# Minibinder design against a CoA-binding domain-containing protein

The target is a CoA-binding domain-containing protein.

Target sequence: MQDLINEFISQKRFAIVGATDDPQKYGNEIFKNLRSRGYEVYPVNPRLKELEGSKCYPTLSDIPVKVDVVDIVVPPTVAEEVVKEAKRLGLECIWLQPGAESEAIVSFCQENGMKVVYNVCVMMN

Starting binder, a 94-residue minibinder: MNEFDREFIAILEELVEIYKRSGSPLADLVKREIESVKNSEDDDDQERRHKLSMYAELIAQSGSKKLISRYRDILERMEKAYGEDFQSYFDLLN

Predicted complex (target, then binder):
């Protein structure tokens, strides 16, 4: 796991699926944290047009560039659909934040040749 | 705040001092978590699981056997109260 973590944090472009304007949610804190660390951050939330001056995208497909890491901070039922979309888009690096993962989602990623980090928070690494 | 929240704050207050003394940027993260716990109502399941995992990571990285032992005790009591499998949090503390 640590080698994958090191690979992911060395990248540039992060999609944050579940980024939000609610300051009491981890999706808000993760967005701010990654942006302050100099990453190119692409917030994904179907409810938002913008997040703190950045364009917010309704889906992963709407992001106009190929992101390096898909960071997922939504419940597992939603996360399952997100990883299927990521596969269709050829996005191979999946970070499931704590609370977003399930055995089914991790197995799906591994069975489809997608690198998956789970059980650890991106802000700690 | 419920009884677990008060215990979290007590651990996090000691933890912030550990990280401040070592000059770690994690001190600021811990301070924000203290405020989040004080101001939050009941978390939904996803937020709660995120919090429990992140606190395990923060406490384990501190190297404090005292705080690790205290947090393990909290997790054991929460596991019983929620009727859930907390093994992933215990694994982060080992």

All structures described here, and every gain, loss or lack of change in binding, are computed rather than measured.

1. In this binder, Y55E with L92E is predicted to reduce binding. Binder Tyr55 in helix 3 only grazes target Tyr26, and glutamate loses that touch. Binder Leu92 in helix 5 brushes target Asn119 and Val120, while Glu92 reaches only Asn119. Binder Gln46 gains a hydrogen bond to the backbone of target Pro98. These small changes do not clearly explain the drop, and the starting design stays.

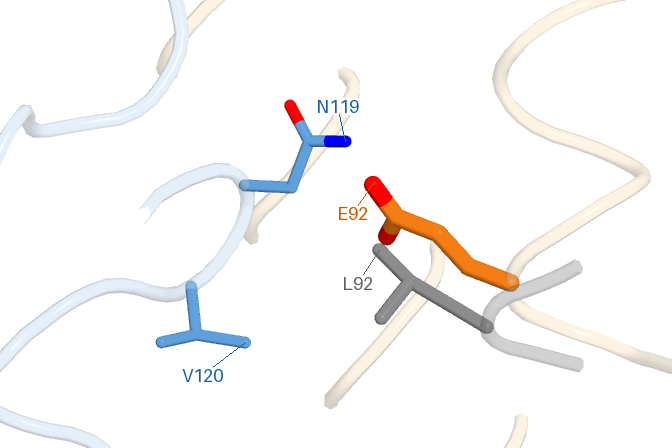
L92E beside target Asn119 and Val120, with the old side chain in gray, the new one in orange and target residues in blue. Each close-up shows one of several predicted models, with close polar atoms joined by dashes; only those that persist from model to model count as bonds in the text.

2. Predicted binding under K51L, L58Q and L92Y is severely impaired. Beforehand, binder Lys51 rests against target Tyr26 and binder Leu58 against target Met124, both from helix 3. The variant cannot be placed reliably on the target, so its contacts are unknown. A polar glutamine may be a poor partner for the greasy methionine, but any of the three mutations could be responsible.

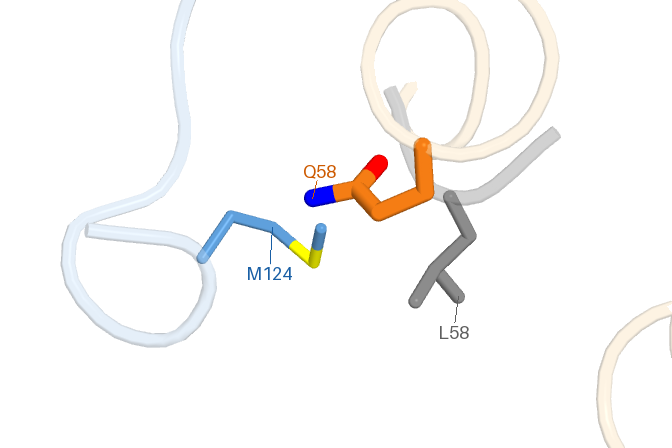
L58Q near target Met124, with the variant overlaid on the earlier design's pose.

3. In the presence of R49L, K51M and L92Y, modelled binding appears greatly diminished. Binder Arg49 in helix 3 originally lies against target Gly99, and again no dependable complex emerges. This variant and the previous one both replace binder Lys51 and put tyrosine at 92, which makes those changes suspects without separating them.

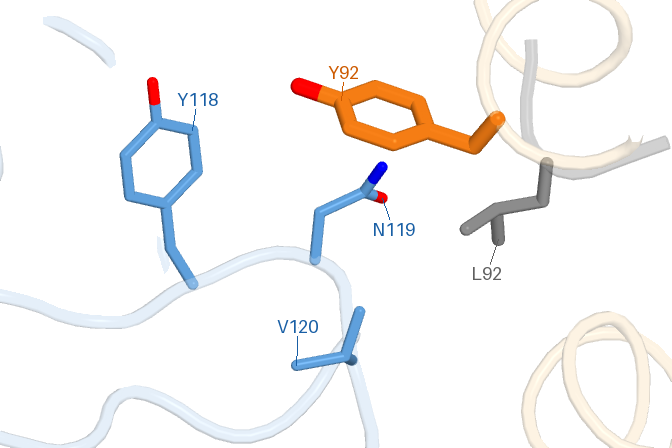
L92Y near target Tyr118, Asn119 and Val120, with the variant overlaid on the earlier design's pose.

4. For this binder, combining L26E, Q46E and S88F is expected to hinder binding sharply. Binder Leu26 in helix 2 covers target Met124, a hydrophobic contact that glutamate gives up. Binder Gln46 hydrogen-bonds to the backbone of target Val73 and sits against Val74, Pro75 and Gly99. Glu46, lacking the amide donor, keeps only Pro75 and Gly99. Binder Phe88 meets target Asn119 more fully than serine does, but binder Leu29 leaves target Met123, and the salt bridge from binder Asp44 to target Lys25 breaks.

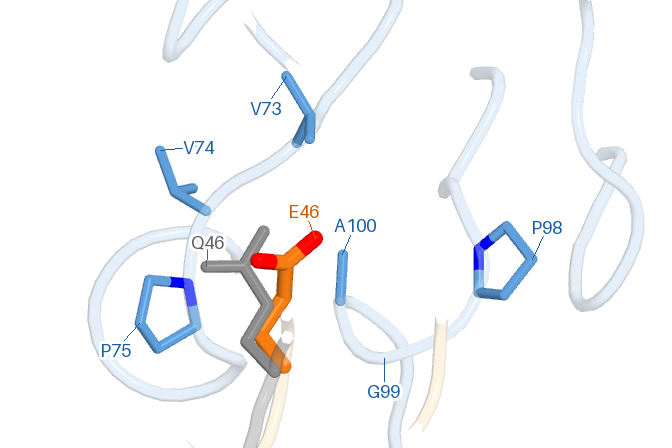
Q46E beside target Val73, Val74, Pro75, Pro98, Gly99 and Ala100.

5. In this binder, S40W, D44S and L92E together are computed to reduce binding greatly. In the binder's loop, Trp40 loses serine's faint contact with target Gln24, and uncharged Ser44 cannot keep the salt bridge to target Lys25. Binder Glu92 again only brushes target Asn119. Binder Glu47 also lets go of target Tyr26, and binder Glu57 loses its hydrogen bond to the backbone of target Cys121, suggesting a disturbance that spreads along helix 3.

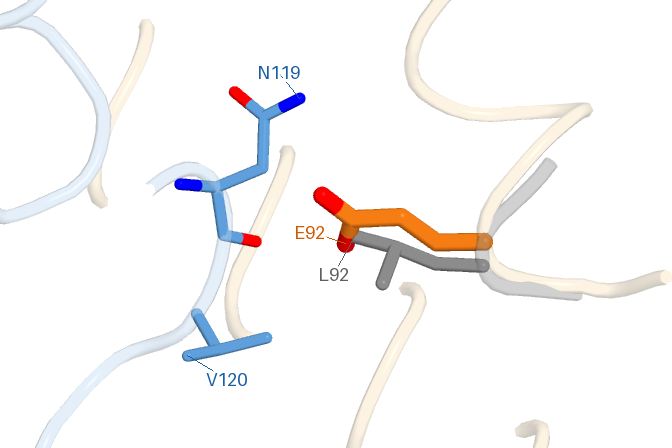
L92E beside target Asn119 and Val120.

6. Binding to the target under H50F and L58Y is predicted to be impaired. Binder His50 in helix 3 nestles among target Tyr26, Gln97, Pro98 and Cys121. Phenylalanine keeps these and adds Ile30 and Val73, while binder Tyr58 stays on target Met124. However, binder Leu26 and Leu29 lose the target's methionines, and the binder's Asp44 salt bridge disappears. The larger rings may fit locally at the expense of helix 2.

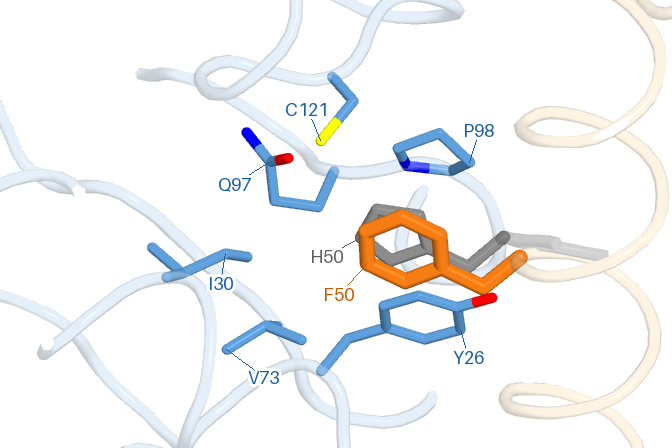
H50F among target Tyr26, Ile30, Val73, Gln97, Pro98 and Cys121.

7. In the presence of N39Q and E57F, predicted binding appears much diminished. Binder Asn39 has only a glancing contact with target Gln24. Binder Glu57 does more, lying against target Val120 and Met124 and hydrogen-bonding to the Cys121 backbone. Phenylalanine cannot make that side-chain bond, which is a plausible cause, although the variant's position on the target is too uncertain to confirm it.

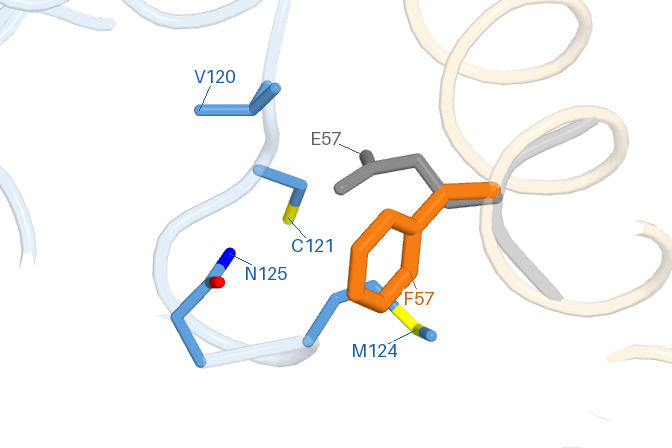
E57F near target Val120, Cys121, Met124 and Asn125, with the variant overlaid on the earlier design's pose.

8. For this binder, the set S40E, E47K and R49V strongly hinders computed binding. Binder Glu47, early in helix 3, originally sits against target Lys25 and Tyr26 and accepts a hydrogen bond from the Tyr26 backbone. Lysine would remove that acceptor and bring a positive charge near target Lys25. This remains an inference, since no trustworthy complex is obtained and binder positions 40 and 49 change too.

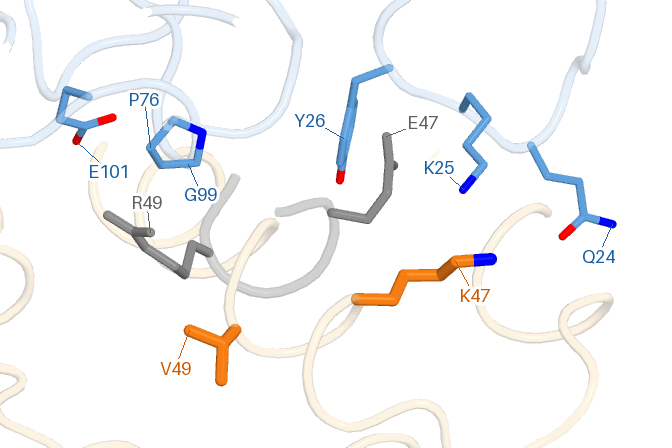
E47K and R49V near target Gln24, Lys25, Tyr26 and Gly99, with the variant overlaid on the earlier design's pose.

9. In this binder, S40A, Q46I and H50F are expected to reduce binding. Binder Ala40 has no lasting contact. Binder Ile46 retains target Val74, Pro75 and Gly99 but cannot hydrogen-bond to Val73. Binder Phe50 again reaches further than histidine, this time to target Ile30 and Met123. Binder Gln61 settles on target Met124 while binder Met54 leaves it. The extra hydrophobic contacts evidently do not make up for the losses, and the starting design remains the best so far.

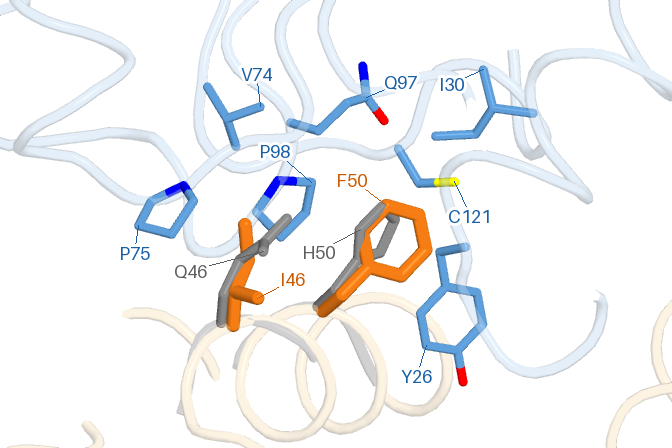
H50F and Q46I beside target Tyr26, Ile30, Val74, Pro75, Gln97, Pro98 and Cys121.

10. Predicted binding under R49A and L58M is improved. Binder Ala49 only skims target Pro98 and Gly99, and binder Met58 maintains the contact with target Met124. Binder Gln46 gains a hydrogen bond to the target's Pro98 backbone, and binder Ser88 and Leu92 engage target Asn119, although the Asp44 salt bridge to target Lys25 drops out. A small residue at 49 and a flexible one at 58 may let the helix seat more comfortably. Both mutations are carried forward.

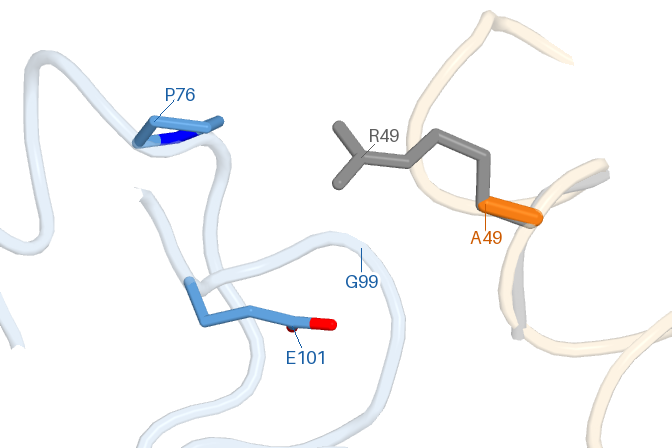
R49A beside target Pro76, Gly99 and Glu101.

11. In the presence of Y55I, Q61K and S88V, modelled binding appears enhanced. Binder Gln61 in helix 3 hardly reaches target Met124, whereas the longer lysine lies along it and donates a hydrogen bond to its backbone. Binder Val88 trades a backbone hydrogen bond to target Asn119 for packing, and binder Leu92 eases away from that residue. Binder position 55 has no stable contact before or after. Lys61 is the likeliest contributor, though it is not tested alone. All three join the best design so far.

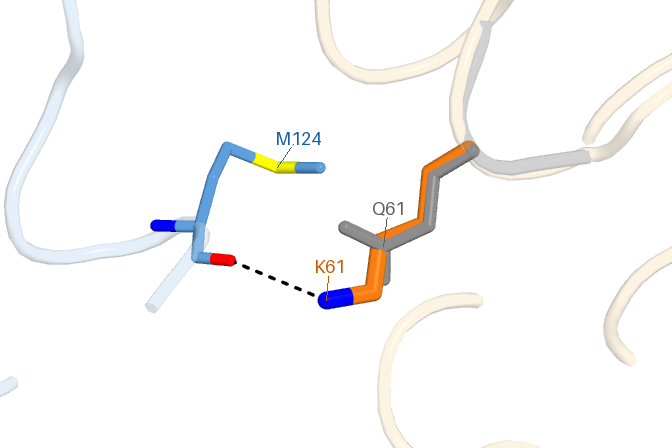
Q61K beside target Met124.

12. For this binder, the combination of R32K, A60K and F90K is predicted to be about binding-neutral. Binder Arg32 in helix 2 forms a salt bridge with target Glu29, which lysine does not hold. Binder positions 60 and 90 make no consistent target contact in either form. The salt bridge seems to contribute little, and the mutations are not kept.

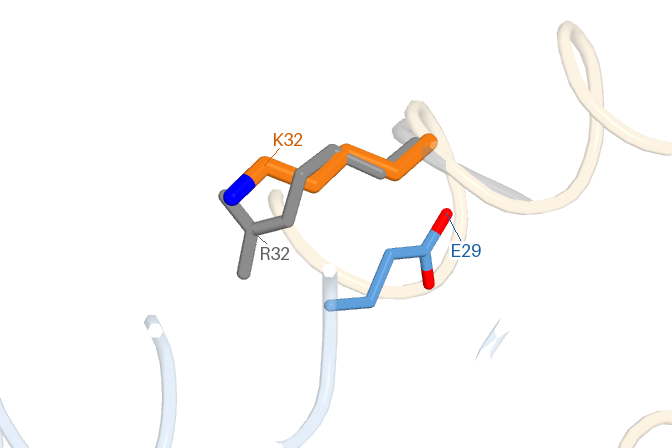
R32K beside target Glu29.

13. In this binder, N2T with A10E does not appreciably alter computed binding. Binder position 2 lies in the N-terminal loop and position 10 in helix 1. Neither engages the target before or after, which fits the lack of effect. The best design so far is unchanged.

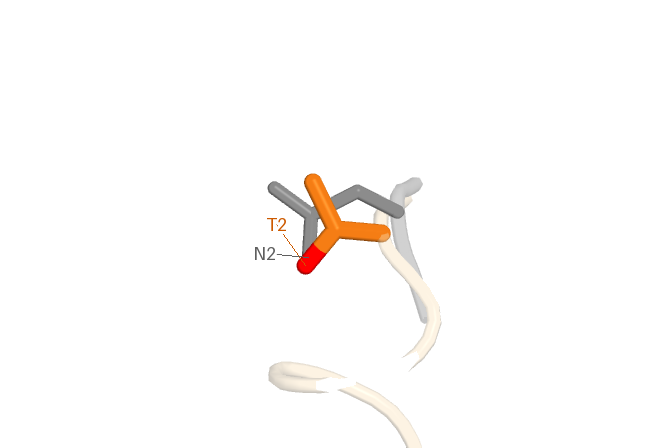
N2T, with no target residue close enough to be drawn.

14. Binding to the target under S36M, Q46L and E57V is expected to be badly impaired. Binder Ser36 is only marginally in touch with target Tyr26. Binder Gln46 and Glu57, however, hydrogen-bond to the target backbone at Pro98 and Cys121, and leucine and valine side chains cannot do so. Losing both anchors may be why the variant has no convincing placement on the target.

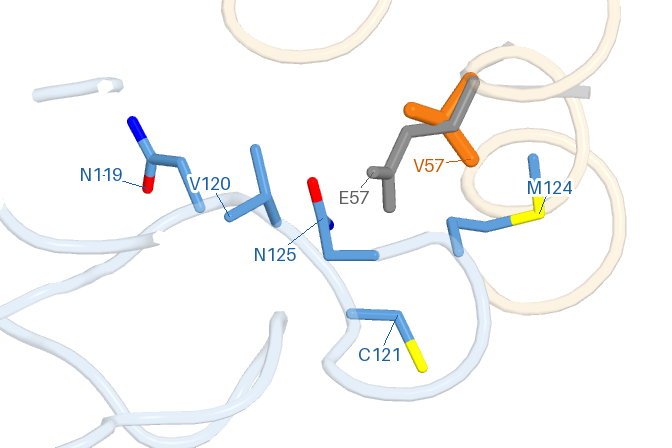
E57V near target Asn119, Val120, Cys121, Met124 and Asn125, with the variant overlaid on the earlier design's pose.

15. In the presence of R32L, K61E and L92S, predicted binding appears diminished. Binder Leu32 loses the salt bridge to target Glu29, and binder Ser92 loses its light contacts with target Asn119 and Val120. Binder Glu61 cannot donate lysine's hydrogen bond and only grazes target Met124. Added contact between binder Glu57 and target Cys121 does not compensate. Since variant 12 tolerates losing the salt bridge, K61E is the leading suspect.

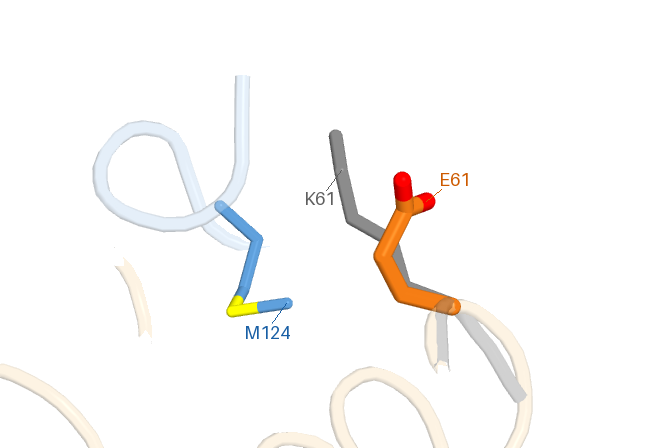
K61E beside target Met124.

16. For this binder, R32K with F86V is roughly binding-neutral in the model. Binder Lys32 keeps only a faint contact with target Glu29, and binder loop position 86 makes no regular target contact either way. The salt bridge again looks dispensable, and neither mutation is retained.

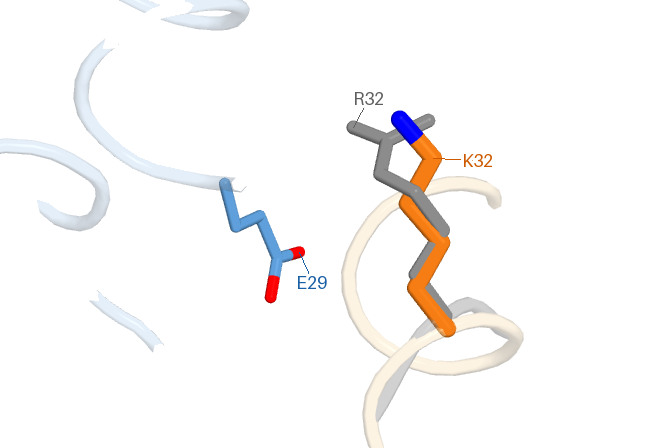
R32K beside target Glu29.

17. In this binder, A49V, M54F and E57L are predicted to reduce binding. Binder Val49 presses more closely on target Gly99, and binder Phe54 adds target Met123 to methionine's contacts with Tyr26, Cys121 and Met124. Binder Leu57 keeps target Val120 and Met124 but forfeits the hydrogen bond to Cys121. Binder His50 also loses target Cys121, and binder Lys61 loses its hydrogen bond, while binder Leu92 regains target Asn119. The added packing seems a poor exchange for two bonds to the target backbone.

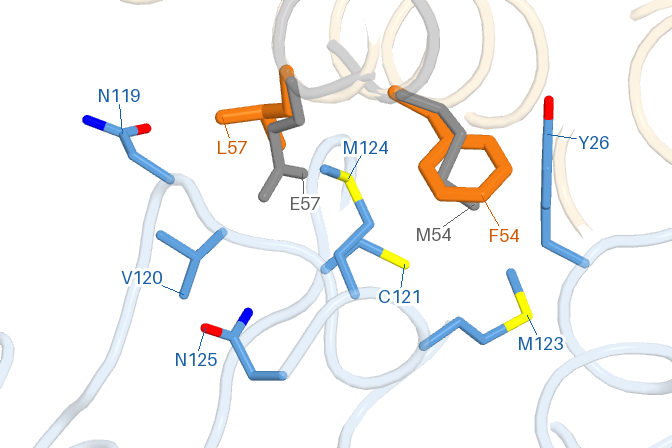
M54F and E57L beside target Tyr26, Val120, Cys121, Met123 and Met124.

The best design overall is variant 11, which carries R49A, Y55I, L58M, Q61K and S88V. Its predicted binding is far better than that of the starting design, and its interface is modelled with confidence.

Final binder: MNEFDREFIAILEELVEIYKRSGSPLADLVKREIESVKNSEDDDDQERAHKLSMIAEMIAKSGSKKLISRYRDILERMEKAYGEDFQVYFDLLN

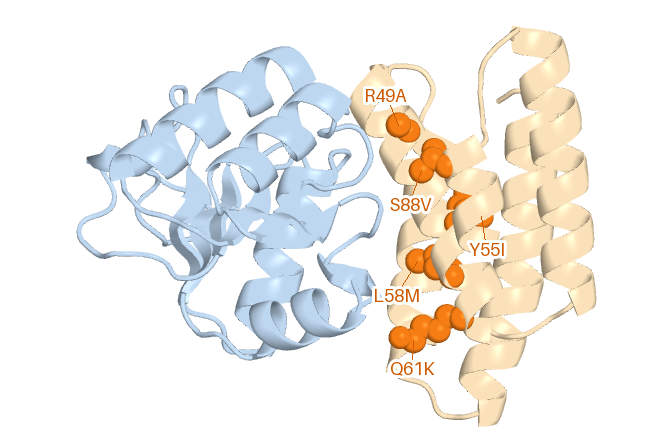
The final complex, with the target in pale blue, the binder in pale orange and side chains that differ from the start as orange spheres.

For this target, the predictions favor a binder whose helix 3 combines hydrophobic packing with hydrogen bonds to the target backbone. Binder Gln46 and Lys61 supply donors to target Pro98 and Met124, while binder Glu47 and Glu57 supply acceptors to target Tyr26 and Cys121. Between them, binder His50, Lys51, Ser53 and Met54 fit against target Tyr26, Pro98 and Cys121. The target's Met123 and Met124 suit aliphatic or methionine partners, provided by binder Leu26, Leu29, Met54 and Met58.

The favored design also has a small residue at binder position 49, facing target Gly99, and valine at 88 against target Asn119. Of its salt bridges, binder Arg32 to target Glu29 appears optional. Binder Asp44 to target Lys25 is present in the final model but comes and goes along the way.

The predictions argue against hydrophobic replacements at binder positions 46 and 57, charge reversal at 47 or 61, and larger aromatic rings at 50, 54 or 58, even where these add contacts. Because every variant changes several residues, these preferences are inferred from combinations rather than established for single mutations.